Researcher: The target is the chemoreceptor zinc-binding domain-containing protein from Lampropedia hyalina.

Target sequence: MAGKAFFLQRMNEHIRYLNRINASLDNEGDFCGSSHTECKLGAWIYGEGSVLIEECGEEAKAIFEKLKVEHQAFHEISHKALEFSSAGDNKAAQLQNTAMHKLSNQLIQLLMKLEDATVHCEAGQ

Starting minibinder: MELTKEDEKKLDKLYKEMEEIGKELDDFLEKTPEDDEEARKKIKEKVRKKNDKVLKEYNEIMQ

In silico complex, binder last:
């Protein structure tokens, strides 16, 4: 029961990460990002979550696999946005920033779908 | 697709709202015993409803 907010908490952490990236792109912060395996969501995806999801059915597994791919892509795009911005290539940074927001929206949708798809199993408890 | 300046402004406002909702959840869970299952279930449901409302607007922007 204590884990019922698991995916909501991961979404909150994602939003804070995104806001820190945006602040850095606006020269209002010094956050450099982190790898997709270092955050709590990543640690769960590549650790406990990969085992627990197996008991949650095919729909949950499909959502989990998409989440894994898009989560890594989000981290990679956020790093590229920072790299282009620091190199003074503001046009390339803007293109990465646009893609980053789209991936963020998709990632959040996947987190909410996964929460719904796992109400009957132990994943994310 | 390219986001307009107006769209980016709307997204900033939505992200701030989502961050405040997340703070409400985190503050409640920090003050609530881990074994108070009913209280934790209740706040999760409340926060999910708030987020769902914000997510509808987010999805409309991103289409």
């Amino acid at each position: 029961m204590a884990g019922k907010a698991f995916f909501l908490q991961r979404m909150n952490e994602h939003i804070r990460y995104l806001n820190r990236i945006n602040a850095s792109l606006d020269n209002e912060g010094d956050f450099c990002g982190s790898s997709h395996t270092e955050c709590k969501l990543g640690a769960w995806i590549y650790g406990e979550g990969s085992v627990l999801i197996e008991e949650c059915g095919e729909e949950a597994k499909a959502i989990f696999e998409k989440l894994k791919v898009e989560h890594q892509a989000f981290h990679e795009i956020s790093h590229k946005a920072l790299e282009f911005s620091s190199a003074g290539d503001n046009k390339a940074a803007q293109l990465q920033n646009t893609a980053m927001h789209k991936l963020s929206n998709q990632l959040i949708q996947l987190l909410m779908k996964l929460e719904d798809a796992t109400v009957h199993c132990e994943a994310g408890q | 697709m390219e986001l307009t300046k107006e769209d980016e402004k709307k997204l900033d406002k939505l992200y701030k709202e989502m961050e405040e909702i997340g703070k409400e959840l985190d503050d409640f869970l920090e003050k609530t015993p881990e074994d108070d299952e009913e209280a934790r279930k209740k706040i999760k449901e409340k926060v999910r409803k708030k987020n769902d409302k914000v997510l509808k607007e987010y999805n409309e922007i991103m289409q």

All structures and outcomes here are computed predictions, not measurements.

Binder E19, on helix 1, rests against target R16 and hydrogen-bonds to target N19. Does E19M compromise binding relative to the starting design?

Modeller: Yes, it is predicted to compromise it severely, and no reliable pose emerges. Methionine cannot reproduce glutamate's hydrogen bond, which may matter in this particular sequence. The start remains the running best.

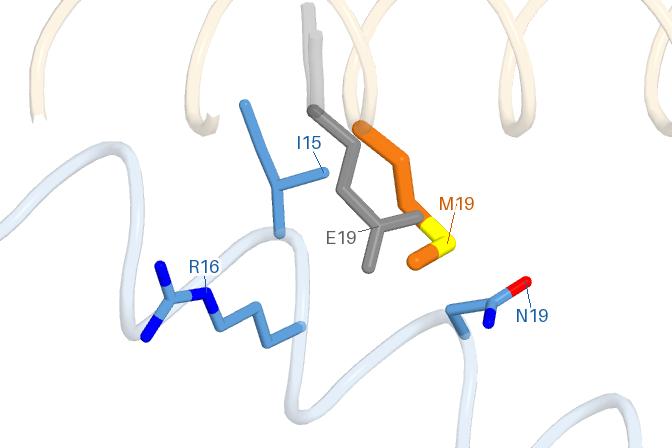
E19M beside target I15, R16 and N19, with the old side chain gray, the new one orange and target residues blue. The close-ups each come from a single predicted structure, whose polar contacts are dashed; the description keeps to bonds found in a majority of the models.

Researcher: Binder K44, on helix 2, touches target K4 and L8 and forms a salt bridge with E115. Is K44D a help, a hindrance, or neither?

Modeller: A large predicted hindrance, leaving the binder's placement uncertain. Aspartate would plausibly repel target E115 where lysine attracts it.

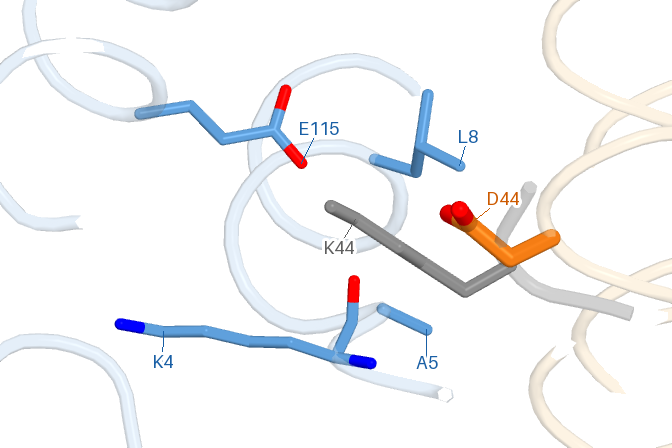
K44D with target K4, A5, L8 and E115.

Researcher: Binder M62 lies against target H101, K102 and N105. How would binding shift with M62K plus E19L, which again replaces the partner of target N19?

Modeller: It would likely weaken sharply. Without a dependable pose, I cannot separate losing a hydrogen bond from bringing a positive charge near target K102.

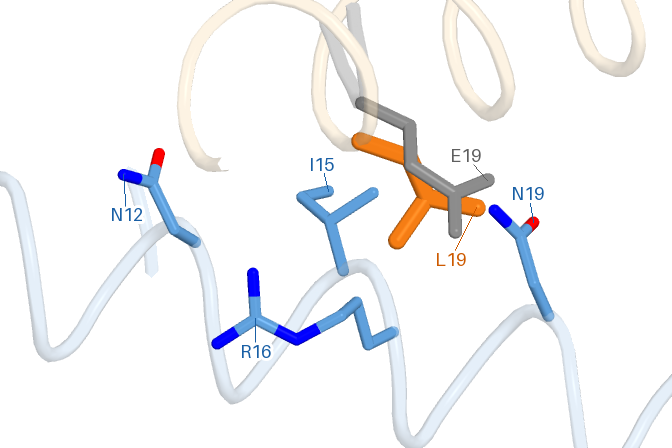
E19L laid onto the earlier pose, near target N12, I15, R16 and N19.

Researcher: Binder E8 hydrogen-bonds to target Q94, binder L25 touches target A5 and L8, and binder R48 meets target M112, E115 and D116. After E8Q, L25M and R48M, how well does it bind?

Modeller: Probably far less well, with no trustworthy pose. Losing the arginine's salt bridges to both acids is a plausible cause, though this mutant does not isolate it.

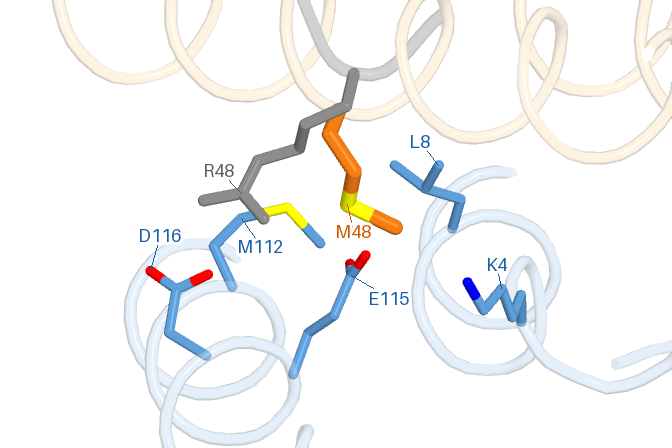
R48M laid onto the earlier pose, near target M112, E115 and D116.

Researcher: Binder E37, on helix 2, touches target M1. Does E37R compromise binding?

Modeller: Yes, heavily, in the prediction. The complex becomes uncertain, and the old contact does not explain why reversing this charge costs so much.

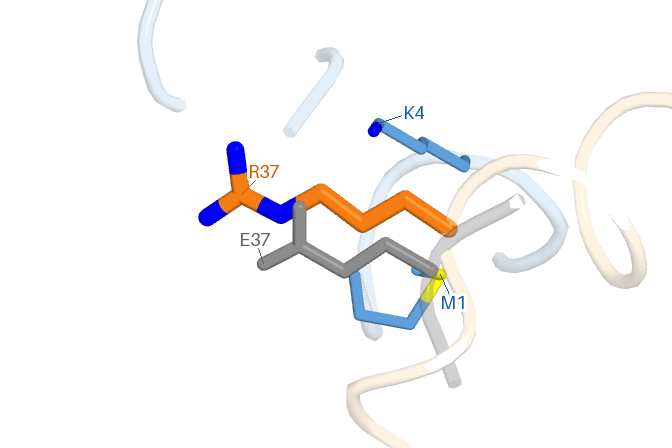
E37R with target M1 and K4.

Researcher: Binder L11 touches target H101, while binder Y58 hydrogen-bonds to target S104 and the backbone of H101 and N105. What is your verdict on L11F and Y58L, with E8D beside target Q94?

Modeller: A major predicted hindrance, without a settled pose. Leucine lacks tyrosine's reach and hydroxyl, but either other replacement could contribute.

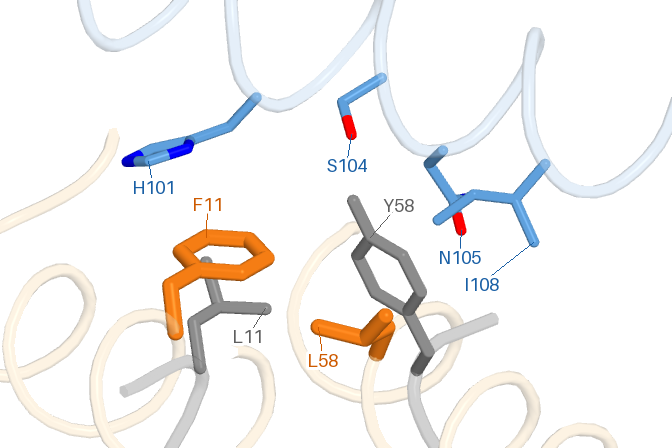
Y58L and L11F with target H101, S104, N105 and I108.

Researcher: How would binding shift with E19R, next to target R16 and N19, and L25F, next to target A5 and L8?

Modeller: It would likely weaken greatly. No clear pose remains. The arginine might repel target R16, or the phenylalanine might crowd its neighbours.

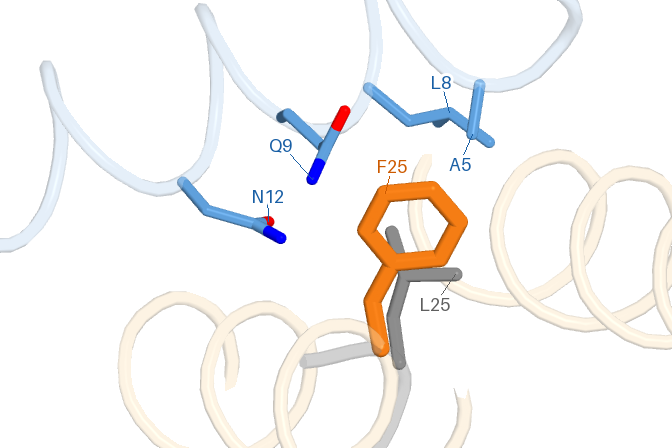
L25F laid onto the earlier pose, near target A5, L8, Q9 and N12.

Researcher: Binder loop residue E34 has no lasting target contact, and binder L55 leans on target I108. After E34D and L55R, how well does it bind?

Modeller: Probably much less well, and its placement is unresolved. I suspect the charge brought against a hydrophobic patch, although the loop change cannot be excluded.

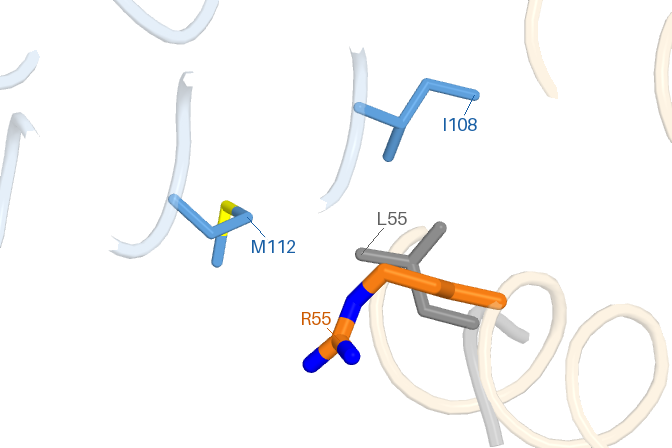
L55R with target I108 and M112.

Researcher: Binder K23, on helix 1, makes no consistent target contact. Does K23Q compromise binding?

Modeller: No, it's a predicted improvement, and this mutant becomes the running best. The glutamine hydrogen-bonds to target R16. A neutral hydrogen-bond acceptor probably suits that arginine better than another positive charge does.

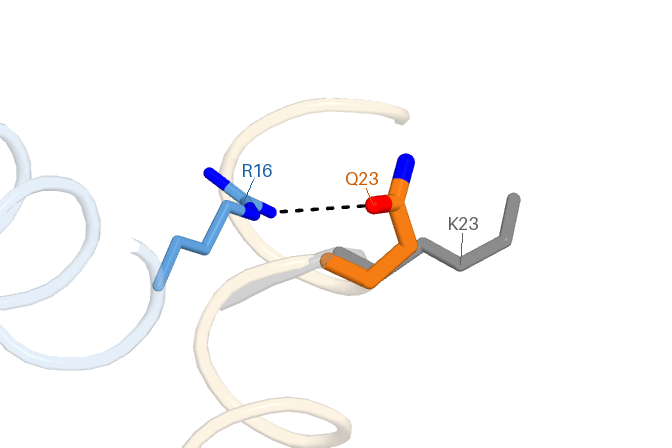
K23Q with target R16.

Researcher: Binder M1 grazes target T98 and K102, binder E37 grazes target M1, and binder Y58 bonds to target H101, S104 and N105. Do M1E, E37P and Y58R together help or hinder?

Modeller: They are predicted to hinder greatly. Binder R58 keeps the hydrogen bonds to target H101 and S104 but loses the one to N105. The proline makes no steady contact, and binder E1 still only grazes. A new salt bridge from binder E2 to target K91 does not compensate. Losing the aromatic ring or straining helix 2 with proline could be responsible.

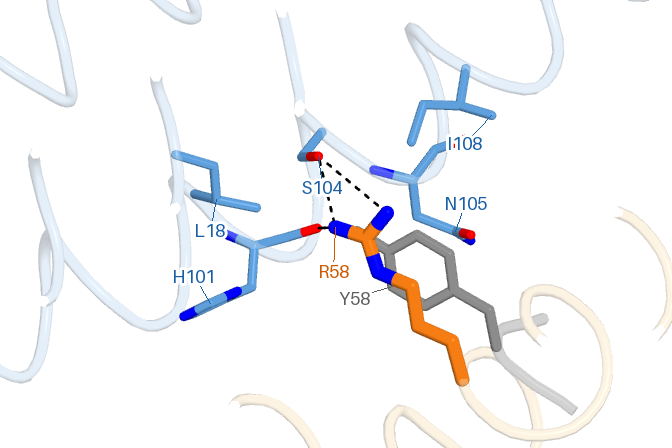
Y58R with target H101, S104, N105 and I108.

Researcher: Binder L11 touches target H101, binder L29 touches target Q9, and binder K44 meets target A5 and E115. How would binding shift with L11R, L29Y and K44M?

Modeller: It would likely weaken. The arginine still meets target H101, the tyrosine only brushes A5 and Q9, and the methionine lies against K4 and A5. The salt bridge to target E115 goes, as does binder L3's contact with target T98 and H101. Either loss may matter.

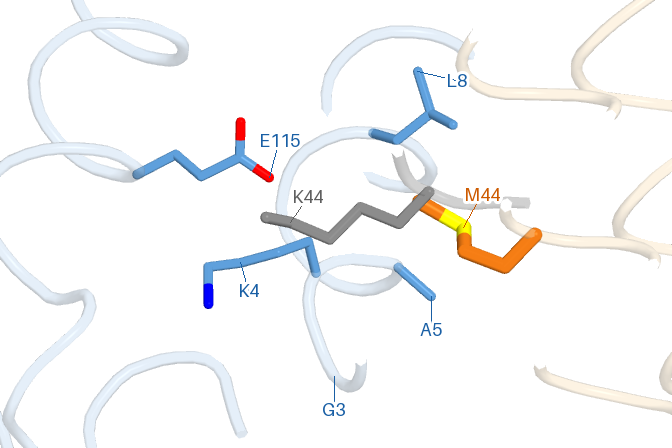
K44M with target K4, A5, L8 and E115.

Researcher: Binder E2 has no regular target partner, and binder E8 now only skims target Q94. After E2V and E8L, how well does it bind?

Modeller: Probably better than before, so both join K23Q in the running best. The valine finds no partner, and the leucine lightly touches target N97 and H101. Shedding negative charge may help, but the contacts offer little explanation.

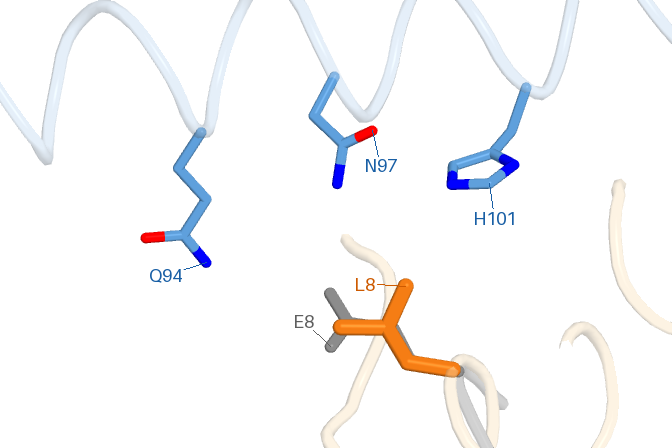
E8L with target Q94, N97 and H101.

Researcher: Binder E19 still touches target R16 and bonds to target N19. Does E19M compromise binding relative to this running best?

Modeller: Yes, it is expected to. Methionine settles against target I15 and R16 but gives up the hydrogen bond. Binder Q23 also loses its bond to target R16, and binder Y58 its bonds to target H101 and S104. Here the added packing seems not to repay those losses.

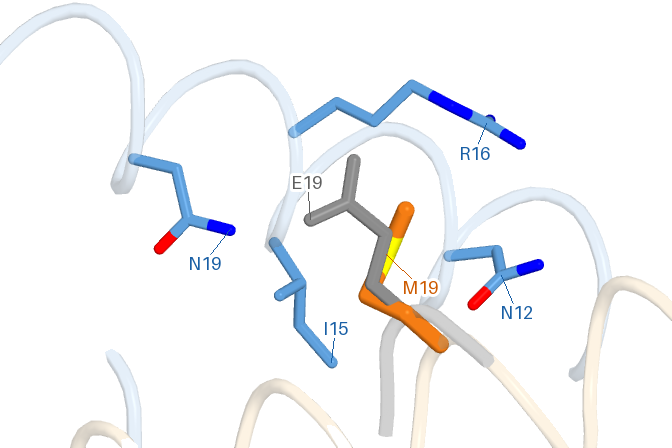
E19M with target N12, I15, R16 and N19.

Researcher: Binder L25 sits against target A5 and L8. What is your verdict on L25R?

Modeller: A hindrance, as modelled. Arginine only skims target F6, L8, Q9 and N12, while binder Q23 and D26 lose their hydrogen bond and salt bridge to target R16. A long, charged side chain probably fits this nonpolar spot less well than leucine.

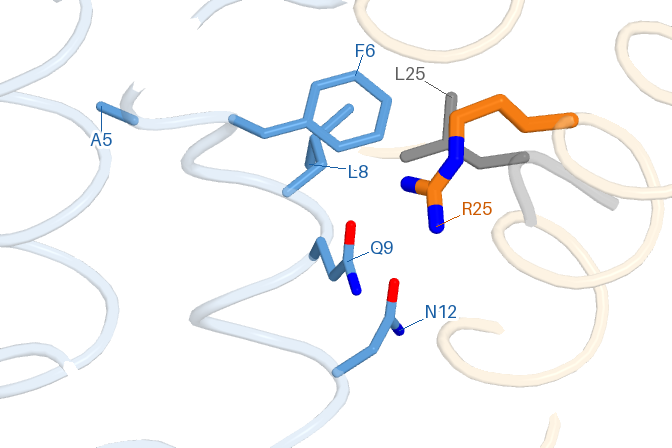
L25R with target A5, F6, L8, Q9 and N12.

Researcher: Binder L3 rests on target T98 and H101, binder L8 brushes target N97 and H101, and binder L29 brushes target A5 and Q9. How would binding shift with L3E, L8K and L29Y?

Modeller: It would likely weaken drastically, leaving no credible pose. Turning the leucines near target H101 into charged residues may remove useful nonpolar cover, though the tyrosine could share the blame.

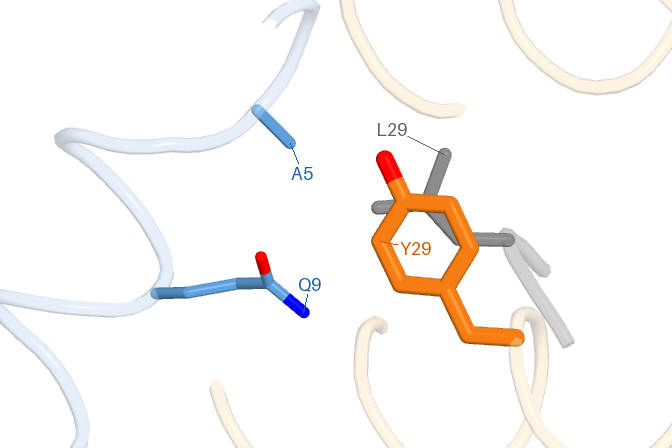
L29Y with target A5 and Q9.

Researcher: Binder L11 lies against target H101. After L11Y alone, how well does it bind?

Modeller: Probably less well than before. Tyrosine keeps that contact, but binder M18 parts from target M11, and binder Y58 loses its bond to the target H101 backbone. The larger ring may nudge the helices out of place.

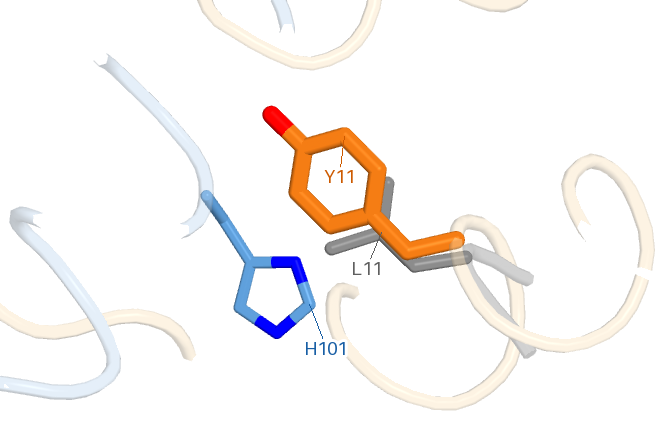
L11Y with target H101.

Researcher: Binder R40, on helix 2, has no persistent target contact. Does R40P compromise binding?

Modeller: No, it roughly matches the running best in the prediction, and is not carried forward. Proline touches target K4, and binder L29 regains target Q9, while binder M18 loses target M11. These changes may offset each other.

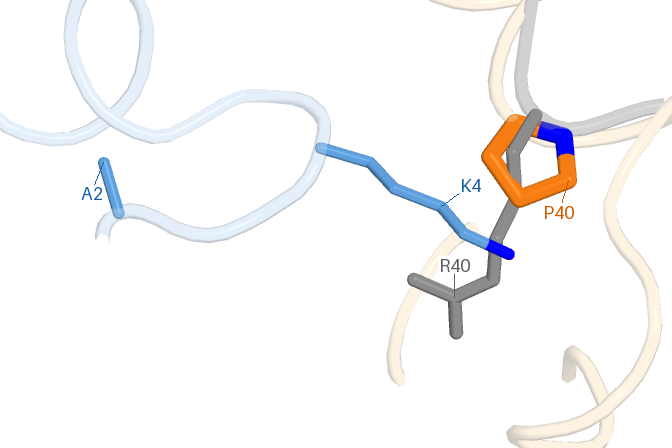
R40P with target A2 and K4.

Researcher: Binder L3 covers target T98 and H101, whereas binder L29 hardly reaches target A5 and Q9. Are L3N and L29H together a help, a hindrance, or neither?

Modeller: A large computed hindrance. Histidine gains a hydrogen bond to target Q9, but asparagine holds no steady contact, and binder M18, L25 and Y58 each lose an interaction. This again suggests that the leucine in the opening loop matters, without isolating it.

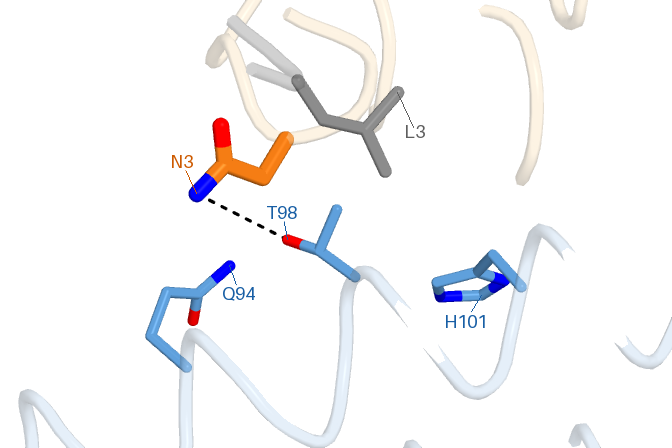
L3N with target Q94, T98 and H101.

Researcher: Binder M1 grazes target T98, binder E19 meets target R16 and N19, and binder M62 touches target H101, K102 and N105. How would binding shift with M1K, E19M and M62F?

Modeller: It is predicted to strengthen, and all three are kept. Binder K1 makes a backbone hydrogen bond with target K102, binder M19 lies across target N12, I15 and R16, and binder F62 keeps its predecessor's partners. Binder Q23 and D26 release target R16, with the aspartate bonding to target Q9 instead. Since E19M alone is unfavorable, its companions probably outweigh or alter its effect, but neither can be credited separately.

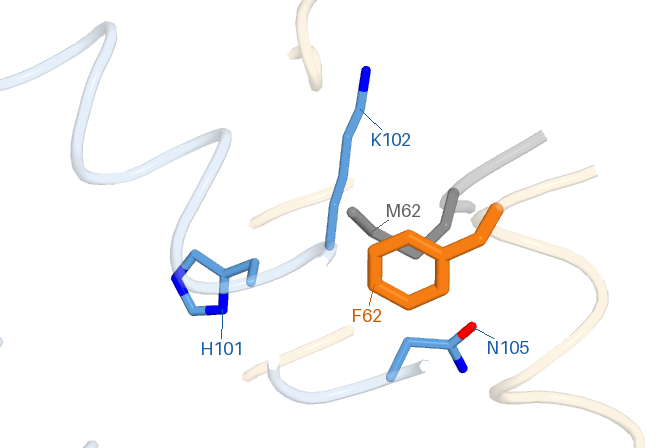
M62F with target H101, K102 and N105.

Researcher: Which design is best overall?

Modeller: That last mutant, which carries M1K, E2V, E8L, E19M, K23Q and M62F. It is predicted to bind far better than the start, with a confidently modelled interface.

Final sequence: KVLTKEDLKKLDKLYKEMMEIGQELDDFLEKTPEDDEEARKKIKEKVRKKNDKVLKEYNEIFQ

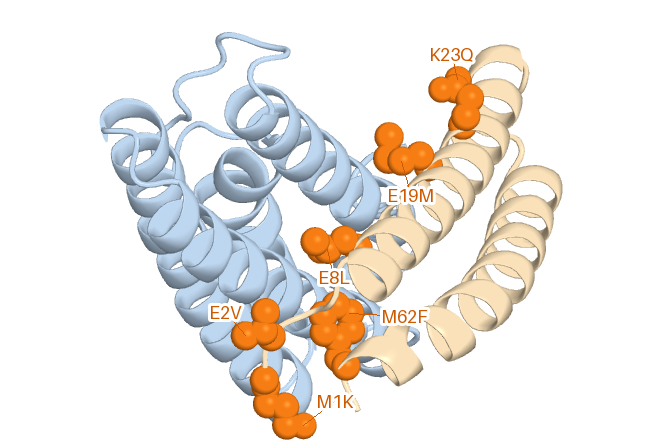
The final complex, with the target pale blue, the binder pale orange and side chains that differ from the start as orange spheres.

Researcher: What does this target want from a binder?

Modeller: The predictions favor nonpolar and aromatic cover around target H101, supplied by binder L3, L11, Y15 and F62. Binder Y15, M18 and M19 cover target I15, although positions 15 and 18 are never varied. Leucine appears to suit binder positions 25 and 55, and tyrosine position 58, where it combines packing with a hydrogen bond to the target N105 backbone.

Charge seems most useful where it is complementary, as with binder R48 against target E115 and D116. Lysine is favored over aspartate at binder position 44, although its salt bridge is absent from the final complex. Near target R16, neutral glutamine is favored over lysine at binder position 23.

The predictions argue against arginine at binder positions 25 and 37 and tyrosine at 11. Less directly, because those replacements come in combinations, they discourage polar residues at 3, charge at 55, and giving up R48 or Y58. Binder position 19 depends on context: methionine is disfavored there alone, and belongs to an improvement only alongside M1K and M62F.